# Nanobody variants against a Spirosoma lipocalin family protein

The target is a lipocalin family protein from Spirosoma.

Target sequence: MKNLLLSVALLLTLVVGCHSDDSIGPASLLYKRWHVFQTRGVNDSTWAVYDADAYYDTEYRPDGTLIYRRNGILTSVPCCSSSRFERNGVIIQYIDFLSGCPYTKCGANSPATITILSTNLLELQIGNQLTQYTPAQ

Starting nanobody, numbered sequentially along the chain: QVQLQESGGGLVQSGGSLRLSCAASRNILIFSTLGWYRQAPGNQRELVASISSDGIIFYVDSVKGRFTISRDIAENTVYLQMNSLNPEDTAVYYCKGQLTGSGFSLDYWGKGTQVTVSS

Predicted structure:
Amino acid sequence: MKNLLLSVALLLTLVVGCHSDDSIGPASLLYKRWHVFQTRGVNDSTWAVYDADAYYDTEYRPDGTLIYRRNGILTSVPCCSSSRFERNGVIIQYIDFLSGCPYTKCGANSPATITILSTNLLELQIGNQLTQYTPAQ
Amino acid sequence: QVQLQESGGGLVQSGGSLRLSCAASRNILIFSTLGWYRQAPGNQRELVASISSDGIIFYVDSVKGRFTISRDIAENTVYLQMNSLNPEDTAVYYCKGQLTGSGFSLDYWGKGTQVTVSS
């Protein structure tokens, strides 16, 4: 009996690679405040909602600056996070990664792929993980 | 709904030991960093010890050699073993998980557990 799960995983990989045209709106849609909402693995069937201690959003500014807010109030750049970004097509590179934080060793700073960009939804992929964002108020 | 819940605090004499536990409602590997913080009356909350998702451990100088952070991934629990306690260690101890991703960072805090070290 051939591994049906392996065949489905290969098909999902191909579908992910082909979904960009209809799901990706104009680049200017990125330039707003985005509230992180939920995440899943590409092979998972259910989303895990982020239930954080506050309402967090990240603003992508047209000049390449990232702005972080907690409950609508500006914060410093968090540890293991970037203060800037560059966008090349569907790829977002995170720049000026804050990694020299006291008492913390960060993981890798990896680029993200935009898989959905619409008026009301941003979806980013790093590796096999998808994260969805809604516009912040 | 990620929740962190501390236990193991209490009253102990100087030179004694306590073990704090932080139980997570989800797999603790989702956090880029897990750590213990403490806040004494009149002070700001300060980091005590941390462990990254890939197992890198850090201690502040005042606890190095006395405190040990560890985790049990299967039980979704992080521990702080506190030995050779002194009155300056008296504080509320908080568990914190930091969850970072592409263009976001979230903090999750426990409610805290009181540690009181008598002379």

Every structure here is computed, and every gain, loss or tie is an estimate rather than a measurement.

## 1. L106F+Y108S

In the binder's CDR3, L106 packs against target V36, Y50, A52 and Y56, and Y108 against target D51 and A52. Carrying L106F+Y108S, the binder is predicted to interact more weakly than the starting design. No reliable pose emerges. Phenylalanine may crowd its site, or serine may give up useful packing.

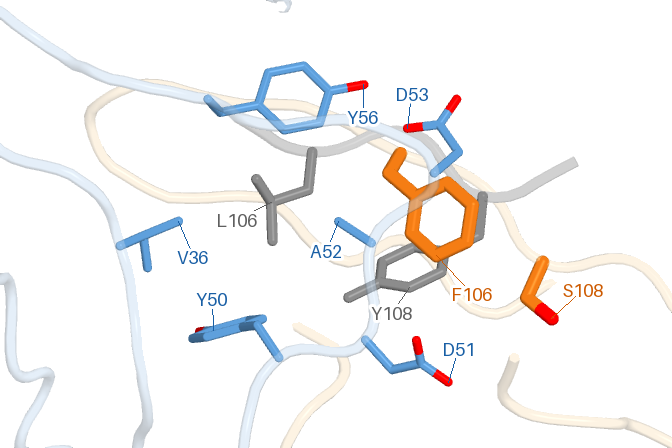
L106F+Y108S near target Y50, D51 and Y56, with old side chains gray, new ones orange and target residues blue. Throughout, dashed lines are the polar contacts of just the one model drawn; some don't hold up in repeat predictions, and the text doesn't count them.

## 2. F58H+T100S

F58 in CDR2 rests on target Y103, while T100 in CDR3 only grazes target C79, C80 and S81. With F58H+T100S installed, the nanobody is expected to bind better and becomes the best design so far.

H58 keeps the Y103 contact, and S100 hydrogen-bonds to the target C79 backbone, perhaps because the smaller serine positions its hydroxyl more easily. Binder D54 and W109 gain contacts while L47, I56 and V60 lose theirs. Neither replacement can take sole credit.

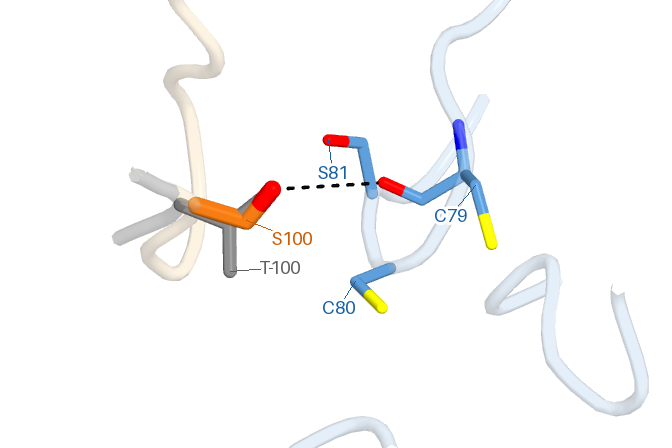
T100S beside target C79, C80 and S81.

## 3. S32R+S52D

S32 in CDR1 skims target C80, T104 and K105, and S52 in CDR2 sits against K105. Engineered into the best design so far, S32R+S52D loosens predicted binding.

R32 reaches target C80 and D52 bonds to the target K105 backbone, but binder Q98 and S100 lose their hydrogen bonds to target C79. That trade is probably unfavorable.

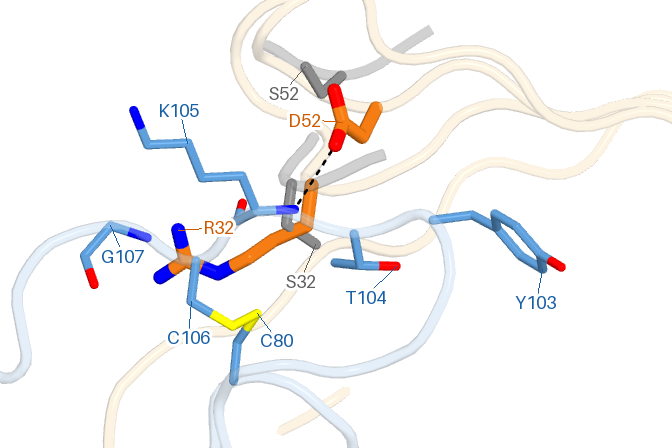
S32R+S52D near target C80, T104 and K105.

## 4. S100I+G103L

In CDR3, S100 bonds to the target C79 backbone, and the G103 backbone bonds to target T58. S100I+G103L sharply reduces computed affinity, leaving no trustworthy pose. Isoleucine lacks serine's hydroxyl, and leucine may not fit where glycine does.

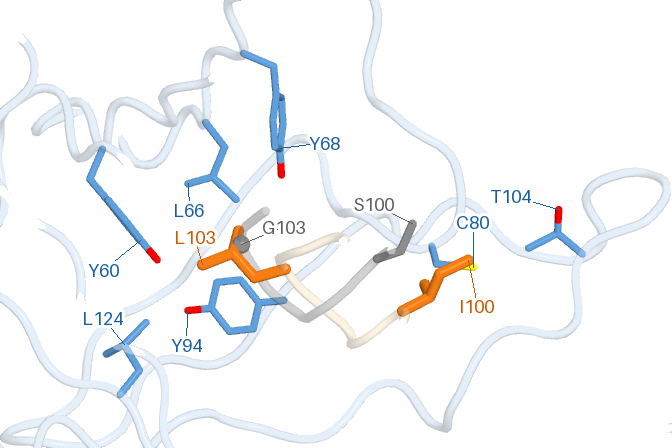
S100I+G103L among target Y60, Y68, C80 and Y94.

## 5. S50K+Y108V

S50 in CDR2 brushes target Y103. Binder Y108 lies against target D51 and A52 and bonds to the D51 backbone. The way I see it, S50K+Y108V is a large predicted loss. The pose is uncertain, but valine cannot make tyrosine's hydrogen bond, and lysine may be hard to accommodate.

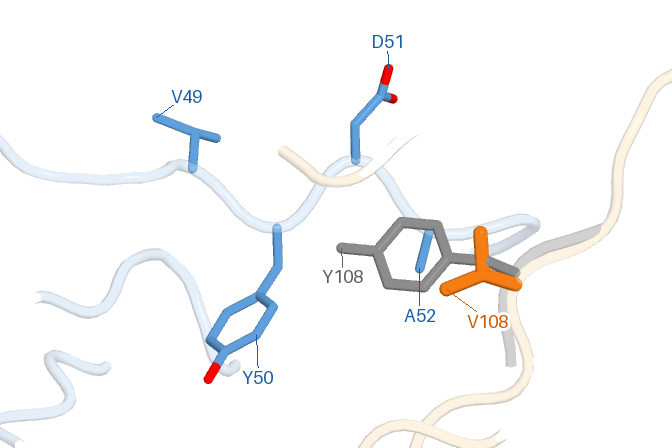
Y108V laid onto the earlier design's pose, near target D51 and A52.

## 6. G101E+Y108M

G101 in CDR3 hardly touches target C80 and S81, while binder Y108 engages target D51 and A52. Carrying G101E+Y108M, the binder forms a much stronger modelled interaction, and both replacements carry forward.

E101 bonds through its backbone to target S81, and M108 packs against target D51. Framework V2 gains packing on target A48 and a backbone bond with D51, which binder Q3 also touches, while binder Q1 and Q98 lose contacts. Flexible methionine may let the N-terminus settle closer, although E101 could matter as much.

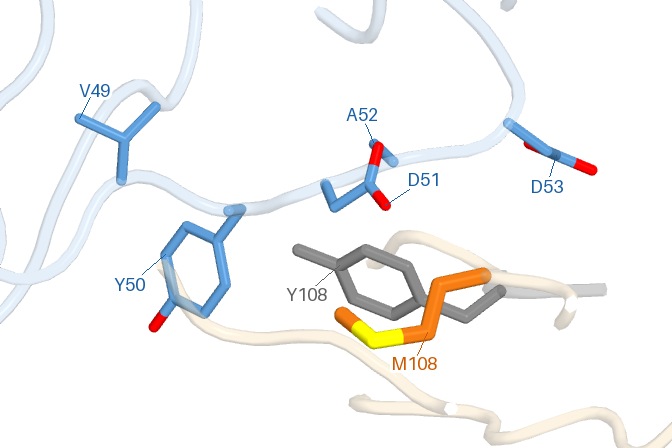
Y108M beside target Y50, D51 and A52.

## 7. S100R+D107E

Binder S100 bonds to target C79 and touches C80. D107 in CDR3 uses its backbone to bond with target D53 and Y56, despite sitting near D53's like charge. With S100R+D107E installed, the nanobody is predicted to be far inferior, with no dependable pose. Arginine may be too large, and glutamate retains the negative charge.

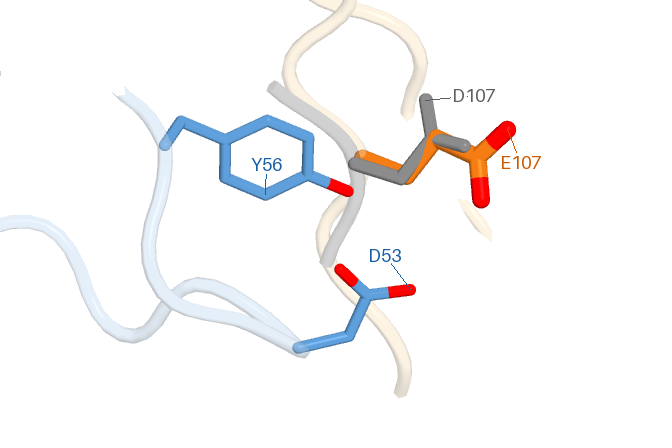
D107E overlaid on the earlier design's pose, with target D53 and Y56.

## 8. S32Y+M108N

Binder S32 lightly touches target T104 and K105, and binder M108 rests on target D51. Built into the best design so far, S32Y+M108N greatly loosens modelled binding. Without a credible pose, I can only suspect tyrosine's bulk or asparagine's shorter, polar side chain.

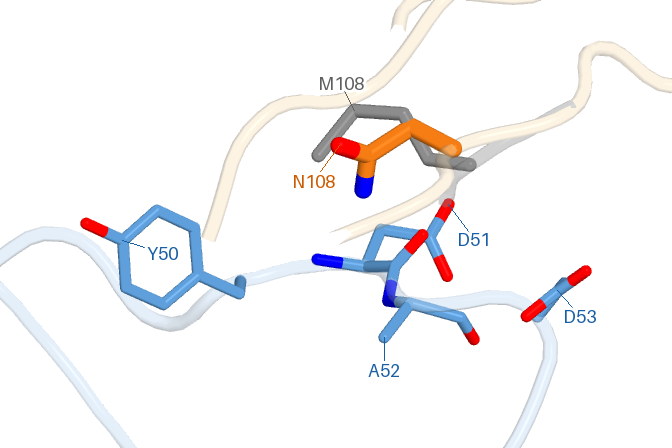
M108N placed on the earlier design's pose, near target D51 and D53.

## 9. L99T+S102Y

In CDR3, L99 leans on target Y50, while S102 touches target Y94 and hydrogen-bonds to N109. L99T+S102Y strongly reduces predicted affinity, and the pose is unresolved. Threonine offers less hydrophobic surface, and tyrosine may overfill its site.

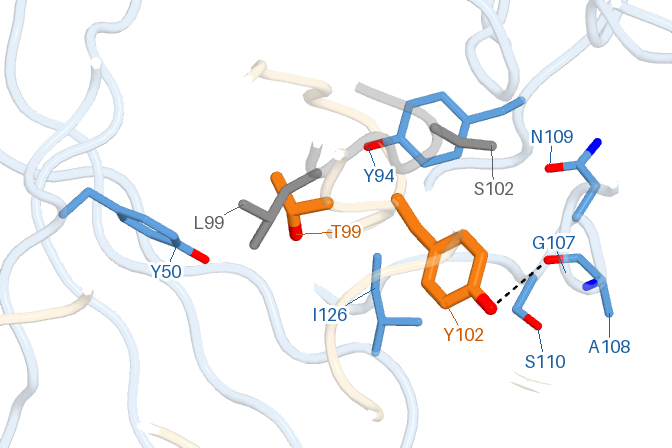
L99T+S102Y with target Y50, Y94 and N109.

## 10. S53I+G103D

S53 in CDR2 just grazes target K105, and binder G103 makes its backbone bond to target T58. I read S53I+G103D as a major loss in computed binding. No convincing pose results. Aspartate could strain the loop or bury a charge, though isoleucine may contribute too.

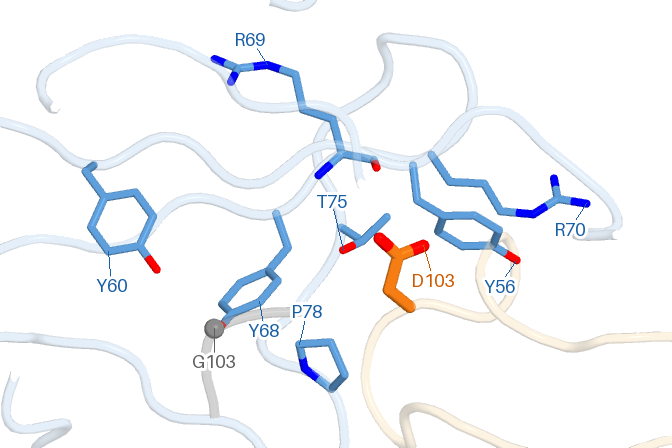
G103D laid onto the earlier design's pose, among target Y56, Y60 and Y68.

## 11. F104Q+M108N

F104 in CDR3 nestles against target V36, Y50 and Y133, and binder M108 against target D51. Carrying F104Q+M108N, the binder has a far weaker predicted interaction and cannot be placed reliably. Losing aromatic packing is a plausible cause, but M108N also appears in variant 8 and may share the blame.

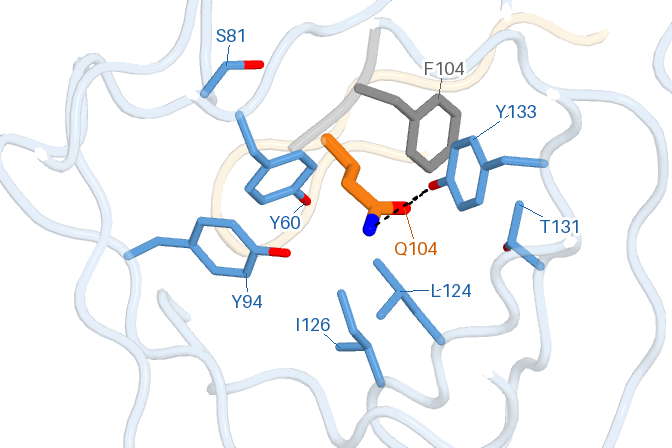
F104Q near target Y60, T131 and Y133.

## 12. H58I+S102E

Binder H58 contacts target Y103, and binder S102 contacts target Y94 and N109. With H58I+S102E installed, the nanobody is expected to bind about equally well, and the pair is not kept.

I58 still meets target Y103. E102 spreads across target Y94, N109, S110 and I126, exchanging the N109 hydrogen bond for one to the S110 backbone. The extra contacts bring no evident net benefit.

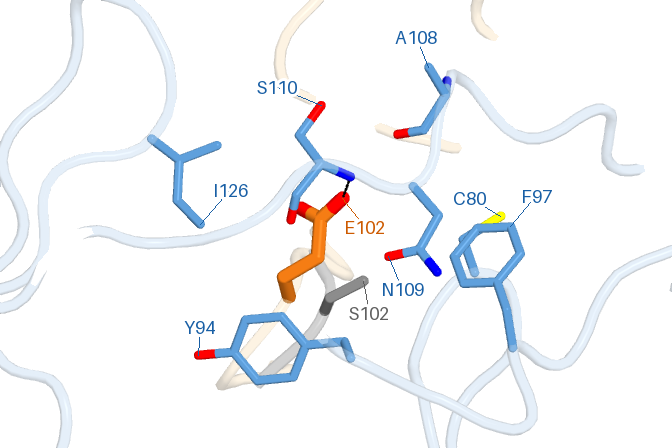
S102E with target Y94, N109, S110 and I126.

## 13. S100K+E101G

Binder S100 engages target C79 and C80, and the binder E101 backbone bonds to target S81. Introduced into the best design so far, S100K+E101G severely loosens predicted binding, leaving the pose in doubt. Lysine may crowd the site, while restoring glycine may make the loop too mobile.

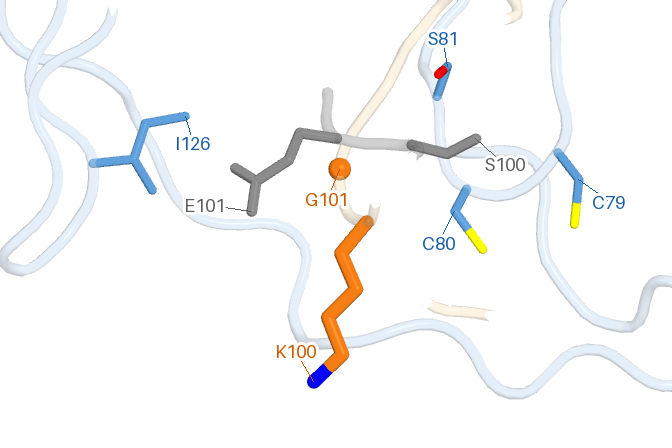
S100K+E101G overlaid on the earlier design's pose, beside target C79, C80 and S81.

## 14. G103E+F104L

Binder G103 bonds to target T58, and its neighbor F104 packs against target V36, Y50 and Y133. G103E+F104L greatly reduces modelled affinity, with no reliable pose. As in variants 4 and 10, a side chain at 103 may not fit, and leucine may be a poor stand-in for the ring.

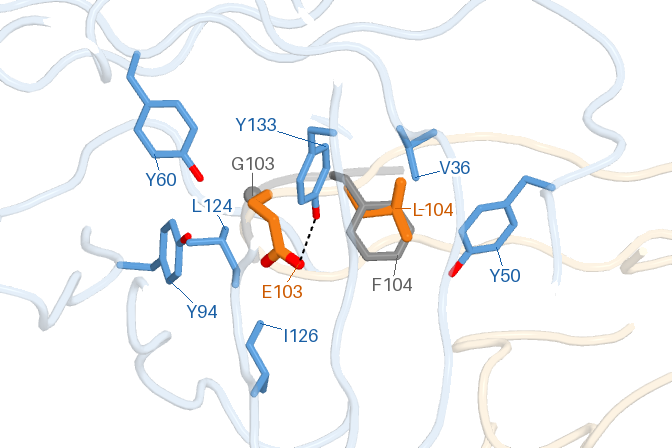
G103E+F104L among target V36, Y50, Y60 and Y133.

## 15. S32N+T33V

In CDR1, S32 skims target T104 and K105, and T33 skims target Y103 and T104. The way I see it, S32N+T33V is a predicted gain, and both replacements stay.

N32 now packs against target C80, while V33 remains a marginal contact. Asparagine may supply reach without the bulk of arginine or tyrosine, although a contribution from valine cannot be excluded.

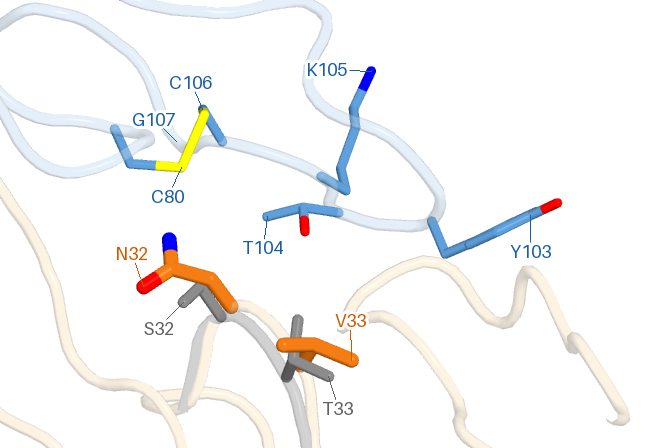
S32N+T33V near target C80, Y103 and T104.

## What the predictions favor

The best design overall carries S32N+T33V+F58H+T100S+G101E+Y108M. It is predicted to bind far better than the start, with a confidently modelled interface.

Final sequence: QVQLQESGGGLVQSGGSLRLSCAASRNILIFNVLGWYRQAPGNQRELVASISSDGIIHYVDSVKGRFTISRDIAENTVYLQMNSLNPEDTAVYYCKGQLSESGFSLDMWGKGTQVTVSS

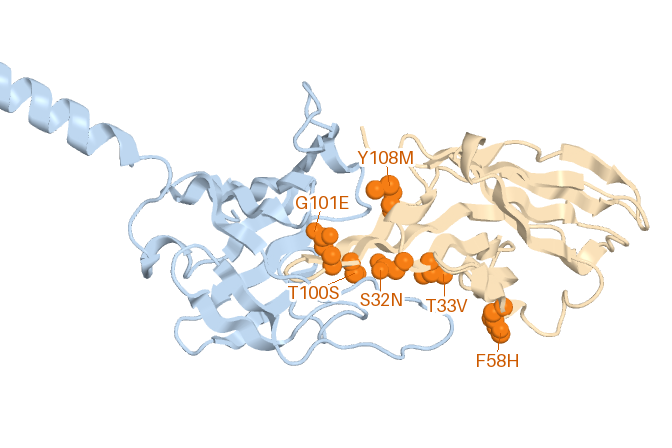
The final complex, with the target pale blue, the binder pale orange and side chains that differ from the start as orange spheres.

CDR3 carries most of the modelled interface. The predictions favor hydrophobic L99, F104 and L106 around target Y50, a small hydrogen-bonding serine at 100 for the target C79 backbone, and glycine at 103 beside target T58. They also favor binder E101 paired with M108, with the binder's N-terminus lying along target A48 to D51.

Elsewhere on the binder, they favor a medium-sized polar residue at 32 alongside valine at 33. Position 58 reaches target Y103 as either histidine or isoleucine, and 102 accommodates serine or, paired with I58, glutamate.

Because all replacements come in pairs, single-position rules remain inferences. Still, the predictions argue against larger residues at binder position 100, side chains at 103, losing the ring at 104, very bulky residues at 32 and short side chains at 108.